An aspartate on a loop, just ahead of a helix carrying more acidic side chains, is the landmark of this site on a bacterial putative oxidoreductase. The binder is a nanobody, numbered sequentially along its chain rather than by an antibody scheme.

Target: MADPDPFRPLAGRRALVTGASSGIGRAIAEILAGAGAAVVVSARRAERLETVVSGIEAAGGIAHAAPADAADNAAVDALWTTATAALGGLPDLVVANAGRGLQGGVLSSDEAAWEEMTRLNVLGAMHLMRVAAEALRAVHDGPSDDVPRDLFVIGSVVGTNVSPFSGVYGATKFAVEAAAEALRREVGKSGVRVTTIKPGIVASEFQEVAGYDHENFGQVIEKFGAMLDPEDVARCIRFVASQPANVHVNTLTVRPVGQDYP

Starting nanobody: QVQLQESGGGLVQPGGSLTLSCAASGYPMGFYVMGWFRQAPGKENEGVAAISYSGRRKTYADSVKGRFTISRDNAKDTVYLRMNSLKPEDTAIYYCASGNYFSLPSPDYDYWGQGTQVTVSS

Predicted structure:
Amino acid sequence: MADPDPFRPLAGRRALVTGASSGIGRAIAEILAGAGAAVVVSARRAERLETVVSGIEAAGGIAHAAPADAADNAAVDALWTTATAALGGLPDLVVANAGRGLQGGVLSSDEAAWEEMTRLNVLGAMHLMRVAAEALRAVHDGPSDDVPRDLFVIGSVVGTNVSPFSGVYGATKFAVEAAAEALRREVGKSGVRVTTIKPGIVASEFQEVAGYDHENFGQVIEKFGAMLDPEDVARCIRFVASQPANVHVNTLTVRPVGQDYP
Amino acid sequence: QVQLQESGGGLVQPGGSLTLSCAASGYPMGFYVMGWFRQAPGKENEGVAAISYSGRRKTYADSVKGRFTISRDNAKDTVYLRMNSLKPEDTAIYYCASGNYFSLPSPDYDYWGQGTQVTVSS
Repeated sequence: MADPDPFRPLAGRRALVTGASSGIGRAIAEILAGAGAAVVVSARRAERLETVVSGIEAAGGIAHAAPADAADNAAVDALWTTATAALGGLPDLVVANAGRGLQGGVLSSDEAAWEEMTRLNVLGAMHLMRVAAEALRAVHDGPSDDVPRDLFVIGSVVGTNVSPFSGVYGATKFAVEAAAEALRREVGKSGVRVTTIKPGIVASEFQEVAGYDHENFGQVIEKFGAMLDPEDVARCIRFVASQPANVHVNTLTVRPVGQDYP
Repeated sequence: QVQLQESGGGLVQPGGSLTLSCAASGYPMGFYVMGWFRQAPGKENEGVAAISYSGRRKTYADSVKGRFTISRDNAKDTVYLRMNSLKPEDTAIYYCASGNYFSLPSPDYDYWGQGTQVTVSS
């Protein structure tokens, strides 16, 4: 068997990335495609996905757009079918990244947004995790099967540490991370690696989660230093997915070096 | 709302240097990828340089690599383009732009400045 190409460590992988039209999700799709995976990119806005696909193809990668509302379970079922057809096989590298932020705690946040956020960040993500895990565990061929099969959940440092500024958003991250850990234990013996990635402050995501104005942003930079770029998170996923099938980095926290809390 | 204002343009000899500045207001610039674009008479808008949120990633058009340097100072909400070894081909209106994703092509940029003229002639 020929050795893997070190510059395309994910050659032959079939990836599905939700929330892929911008930010972390777009960076993940681009890095996975650059590493040799064929990638289905999904988000609600079809026209934004066309830009992502065109960029990947211009760089020599393989990508397909599949618009879907990740909060709608029927849309996620259809997305799985569409992605499987486009990739010529089951997506074996799934990234549950679709989500939204919300500033504020229990007393201060916009309660009208709670249901939509919880449905997207928790219920929609759990449904995707279920669909992917059931399909991937069903094709596992016993203890000698060395095919890597990955499900990534994009969590947050505020899914482990209570945020003083986005506590209700943080509650949804606690919930989805707990579900990912439960699923990891359910399907690990069936050859499915369920990995939680916990980013700290990422520039493209910060204002939606925290709602910081100009003064608060300046104070954050002074206190913590530079925020992460989306590509910093995406490289972590490439690293974890590139491990031999038996090797599982099941949780990875990635922060700006100056961010001590959360 | 983001507002962008370029400055530092002008007339310069071939081989000379200029530094363009772009001041951002309305939102903290650290929320945005920043880019410089240019449009010569009769030509399409061309991406010149882009810089990531943190400033750690930079990319340049092939035509300016090694001559132009993009930088940013998020504390001052300002992005810069230092242009050395200027050529007549660099004559254009230069625009600062902000967007949400690190890339060079213009479709990824949502907010644009008014532009500043750079003219390179003997």

Every structure and every effect on binding described here comes from computation, not experiment. Each candidate is made by mutating the incumbent, the best nanobody so far.

## Candidate 1

The starting design has no reliable placement on the target, so its contacts are unknown. Would Tyr53→Gln + Ser54→Asn + Phe102→Tyr, spanning the CDR2 and CDR3 loops, bind better or worse?

Worse, by prediction, and the starting design stays. The candidate cannot be placed reliably either, so no contacts explain the result.

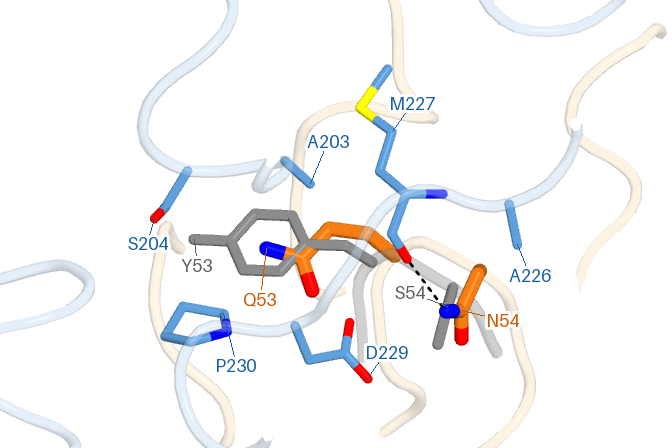
Tyr53→Gln + Ser54→Asn near target Ala203, Met227 and Asp229, with old side chains gray, new ones orange and target residues blue. Dashes in these pictures mark polar contacts in a single prediction; the text goes by what most predictions agree on, which may be fewer bonds.

## Candidate 2

Binder Tyr27, in CDR1, likewise has no known partners. Would Tyr27→Asn disrupt binding?

No, it enhances predicted binding, making this the incumbent. The nanobody now takes a definite position, with Asn27 against target His214. The smaller side chain may help CDR1 settle.

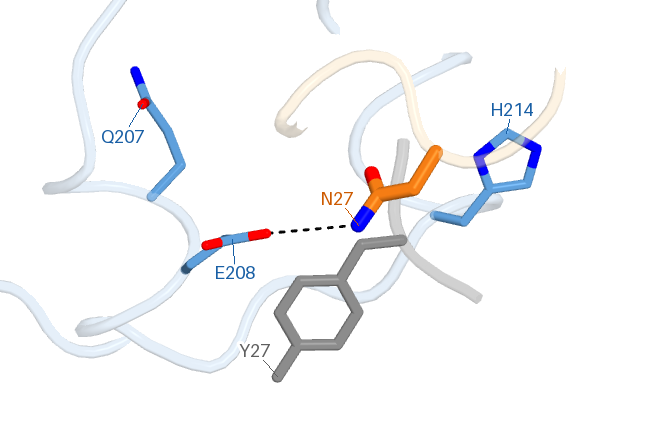
Tyr27→Asn beside target Gln207, Glu208 and His214.

## Candidate 3

In CDR1, the Gly26 backbone hydrogen-bonds to target His214, and Met29 lies against a target patch including Tyr212 and Phe217. In CDR2, Tyr53 meets target Ala203, Ala226 and Met227 and makes a backbone hydrogen bond to Asp229. Does Gly26→Ser + Met29→His + Tyr53→Asn affect binding?

It seems to: modelled binding weakens sharply, and the incumbent stays. No dependable complex emerges. Trading nonpolar surface for polar groups may be the cause, though no single mutation can be blamed.

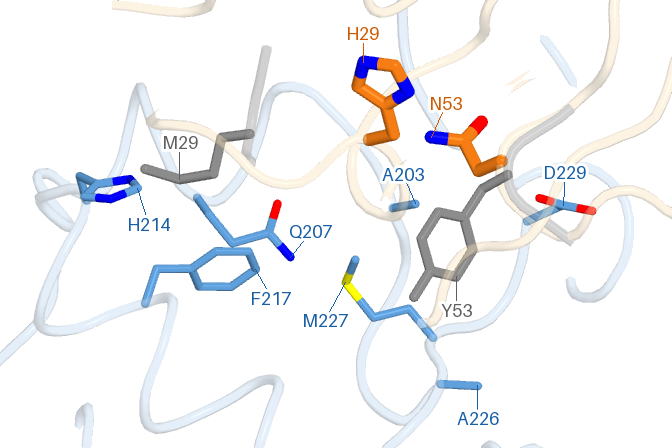
Met29→His + Tyr53→Asn, overlaid on the earlier pose, near target Phe217, Met227 and Asp229.

## Candidate 4

Arg57 in CDR2 forms a salt bridge with target Glu231, while Pro105 in CDR3 has no lasting contact. What does Arg57→Tyr + Pro105→Met do to binding?

It greatly enhances predicted binding, and both mutations are kept. Tyr57 lies across target Asp229, Glu231, Asp232 and Arg235, hydrogen-bonding to the last two, and Met105 reaches target Thr51. A tyrosine hydroxyl can both donate and accept hydrogen bonds, which probably suits this patch of mixed charge.

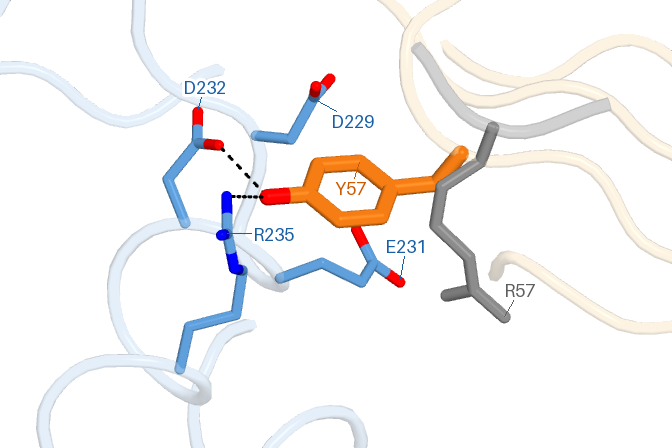
Arg57→Tyr among target Asp229, Glu231, Asp232 and Arg235.

## Candidate 5

Alongside those Tyr57 contacts, binder Ser54 hydrogen-bonds to target Asp229, and binder Arg56 forms salt bridges with target Asp229 and Asp232. Which way does Ser54→Tyr + Arg56→Gln + Tyr57→Glu shift affinity?

Downward: predicted affinity drops steeply, so the incumbent stands. The nanobody's placement becomes uncertain. Together, the mutations plausibly crowd target Asp229, remove its positive partner and bring a negative charge to a mostly acidic surface.

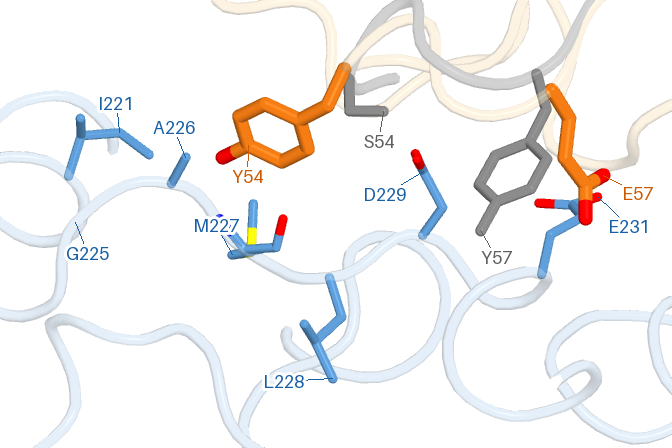
Ser54→Tyr + Tyr57→Glu, overlaid on the earlier pose, near target Met227, Asp229 and Glu231.

## Candidate 6

Phe102 in CDR3 rests against target Glu231. Is Phe102→Asn neutral for binding?

No, it is predicted to be detrimental and is dropped. Asn102 only grazes target Arg26, the nanobody shifts, and CDR1 loses contacts with target His214 and Phe217. The ring may have been bracing this pose.

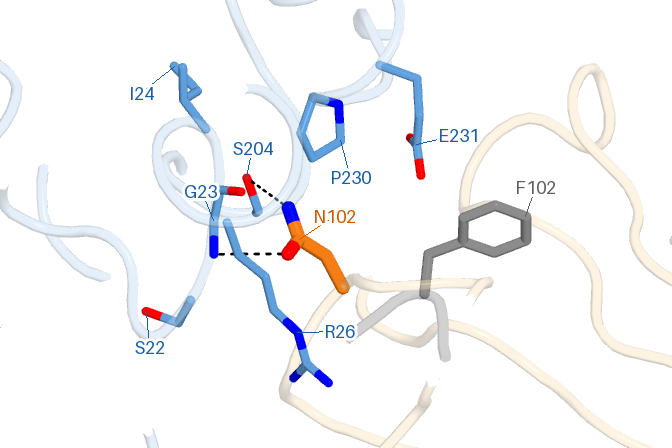
Phe102→Asn near target Arg26, Pro230 and Glu231.

## Candidate 7

Tyr101 in CDR3 touches target Ser22 and Arg48. Would the Tyr101→Phe candidate bind better or worse than the incumbent?

Neither: computed binding is about the same, and Tyr101 stays. Phe101 meets target Ser22 and Arg26, while other contacts come and go. The hydroxyl appears dispensable here.

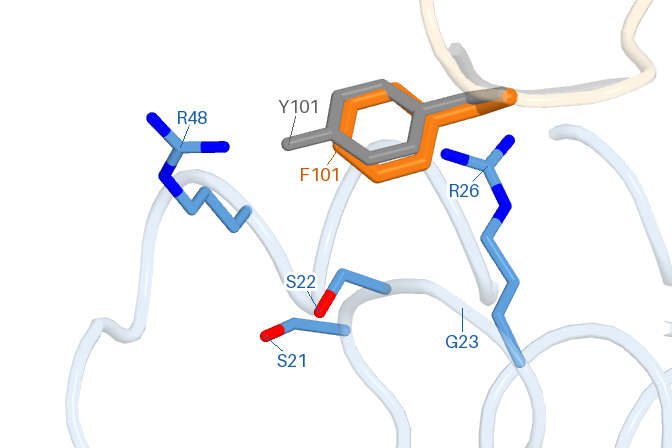
Tyr101→Phe near target Ser22, Arg26 and Arg48.

## Candidate 8

Binder Tyr57 covers target Asp229 and Glu231 and hydrogen-bonds to Asp232 and Arg235. Would Tyr57→Arg disrupt binding?

Yes, modelled binding is badly disrupted, and tyrosine is retained. Arginine regains its salt bridge to target Glu231 but loses the wider network, and binder Arg56 now sits near the like charge of target Arg235. Because Met105 is still present, this reversal isolates the value of Tyr57: its broad fit apparently outweighs the charge pair.

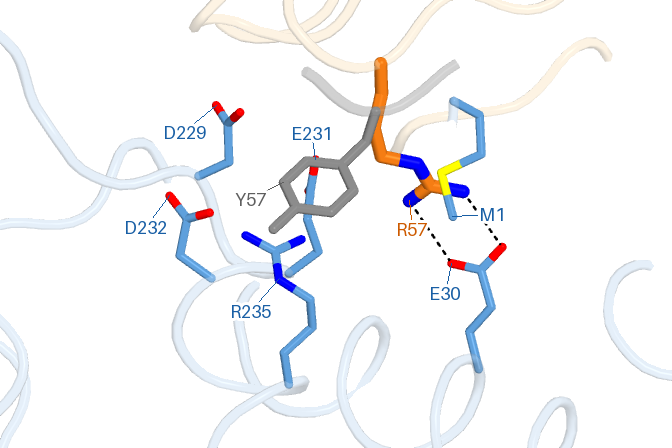
Tyr57→Arg among target Asp229, Glu231, Asp232 and Arg235.

## Candidate 9

Ser52 in CDR2 nestles against target Asp229 and hydrogen-bonds to it. Does Ser52→Arg affect binding?

It seems to: predicted binding weakens greatly, and serine stays. Arg52 gains a salt bridge to target Glu231 but gives up the hydrogen bond. Binder Tyr32 parts from target Ala203 and Met227, and binder Arg56 approaches target Arg235. Arginine is probably too bulky here, despite its suitable charge.

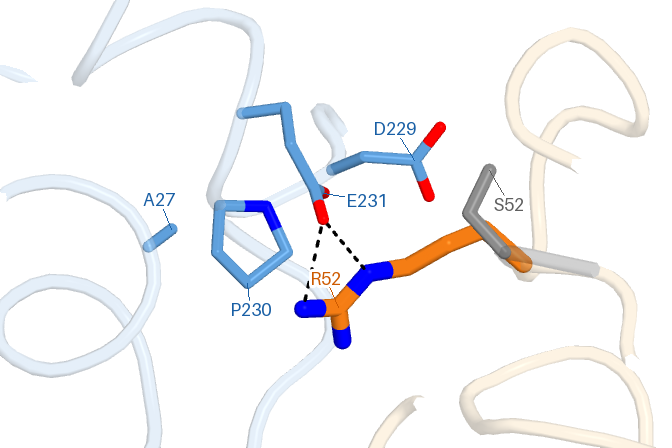
Ser52→Arg beside target Asp229, Pro230 and Glu231.

## Candidate 10

Binder Tyr53 contacts target Ala203, Met227 and Asp229, and Tyr57 spans the charged patch. Pro107 in CDR3 just brushes target Arg48 and Thr51. What does Tyr53→Trp + Tyr57→Lys + Pro107→Leu do to binding?

It severely impairs computed binding, leaving the incumbent in place. No trustworthy pose remains. Losing Tyr57 could be enough to explain this, so the other mutations cannot be judged.

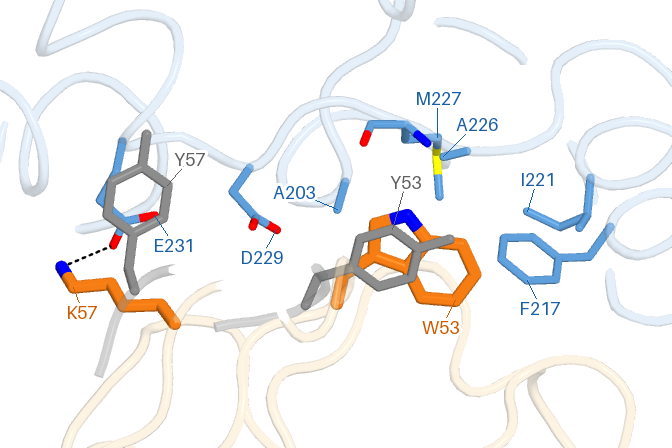
Tyr53→Trp + Tyr57→Lys near target Ala203, Met227, Asp229 and Glu231.

## Candidate 11

Tyr32 in CDR1 hydrogen-bonds to the backbone of target Ala203 and touches Ser204, Phe217 and Met227. Binder Tyr57 still bonds to target Asp232 and Arg235. In which direction does Tyr32→Asn + Tyr57→His move affinity?

Downward: affinity is expected to fall a long way, and neither mutation is kept. The complex is no longer well defined. Both replacements are shorter than tyrosine and may not reach its partners.

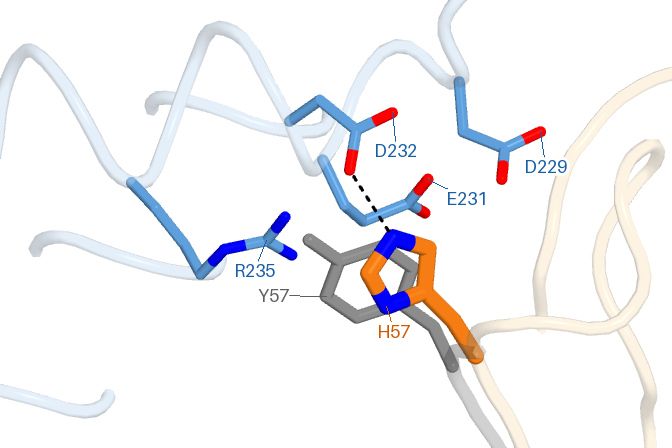
Tyr57→His among target Asp229, Glu231, Asp232 and Arg235.

## Candidate 12

Asn27 in CDR1 leans on target His214. Is Asn27→Tyr, restoring the starting residue, a neutral change?

No, it is predicted to be beneficial, and this candidate becomes the incumbent. Tyr27 touches target Tyr212 as well as His214. The pose shifts, bringing binder Phe31 onto target Phe206 and Phe217 and drawing binder Tyr32 off target Ala203. The preference seen in candidate 2 has reversed, perhaps because the ring can find its aromatic partners once Tyr57 and Met105 help hold the nanobody.

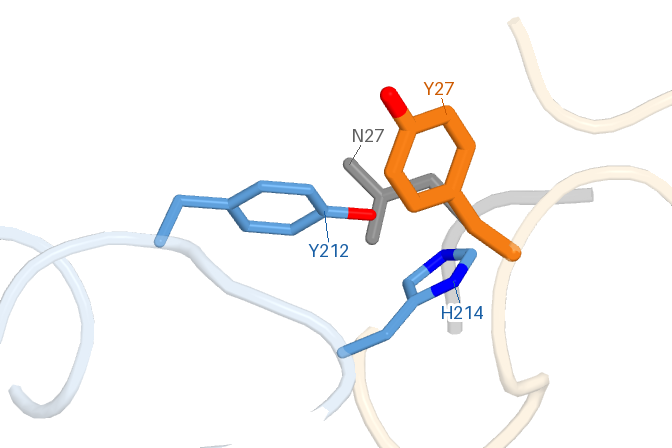
Asn27→Tyr beside target Tyr212 and His214.

## Candidate 13

Binder Tyr101 now lies along target Arg26, Ala27 and Glu30, hydrogen-bonding to Glu30 and to the backbone of the other two. Binder Phe102 still rests on target Glu231. Would Tyr101→Phe + Phe102→Asn bind better or worse?

Better, by prediction, and both mutations carry forward. Phe101 keeps the same neighbors without the hydrogen bonds, while Asn102 gains a hydrogen bond to target Glu231. Neither mutation helped alone earlier. The shifted pose may have put the glutamate within asparagine's reach, though the two mutations could also depend on each other.

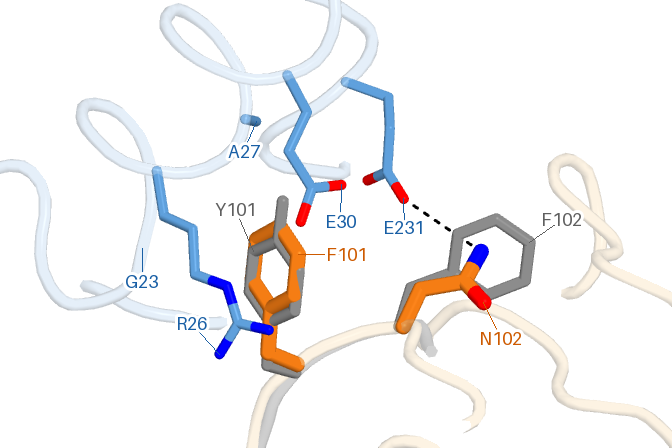
Tyr101→Phe + Phe102→Asn near target Arg26, Ala27, Glu30 and Glu231.

## Candidate 14

In CDR1, Gly30 skims target Phe217, and Tyr32 no longer has a consistent partner. In CDR3, Pro107 lightly touches target Thr51. Would Gly30→Ala + Tyr32→Leu + Pro107→Val disrupt binding?

No, modelled binding is enhanced, and all three are kept. Val107 sits against target Thr51, Ala30 faintly contacts target Ala203, Ile221 and Met227, and Leu32 has no steady partner. Binder Tyr27 also reaches target Phe217. Closer nonpolar packing is a plausible reason, but the credit cannot be divided.

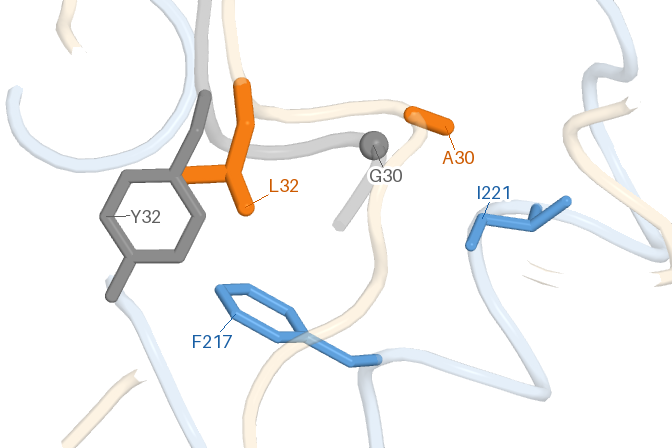
Gly30→Ala + Tyr32→Leu near target Phe217 and Ile221.

## What the target favors

Candidate 14 is the best design overall, with a confidently modelled interface and far better predicted binding than the start. It carries Gly30→Ala + Tyr32→Leu + Arg57→Tyr + Tyr101→Phe + Phe102→Asn + Pro105→Met + Pro107→Val.

Final nanobody: QVQLQESGGGLVQPGGSLTLSCAASGYPMAFLVMGWFRQAPGKENEGVAAISYSGRYKTYADSVKGRFTISRDNAKDTVYLRMNSLKPEDTAIYYCASGNFNSLMSVDYDYWGQGTQVTVSS

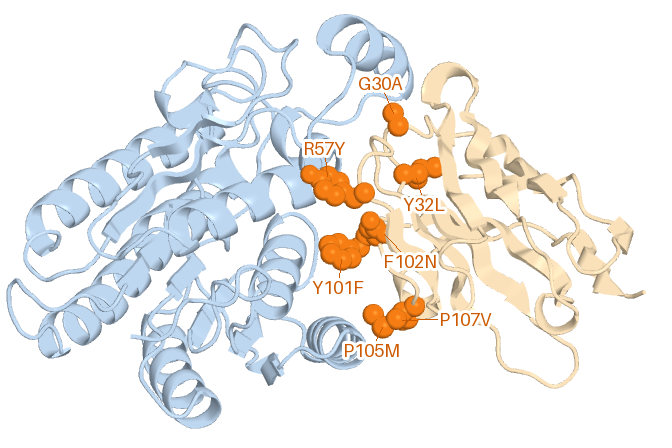
The final complex, with the target pale blue, the binder pale orange and side chains that differ from the start as orange spheres.

The predictions favor a CDR2 built around target Asp229: small hydrogen-bonding serines at 52 and 54, Tyr53 packed alongside, and Arg56 paired with target Asp229 and Asp232. Position 57 favors tyrosine, which bonds to both target Asp232 and Arg235. Ser52 and Tyr57 have the strongest support from single mutations.

In CDR1, the final pose favors aromatic rings at 27 and 31, set against the target's Phe206, Tyr212 and Phe217 patch. In CDR3, it favors a ring at 101 along the target helix bearing Arg26, asparagine at 102 for target Glu231, and nonpolar side chains at 105 and 107 over target Thr51. Binder Asp108, never varied, pairs with target Arg26.

The predictions argue against arginine at 52 or 57, however inviting the nearby acids look, and against mutation sets that strip CDR2 of its hydrogen bonds and salt bridges. Preferences at 27 and 102 appear to depend on the rest of the binder, so they are worth retesting whenever the pose moves.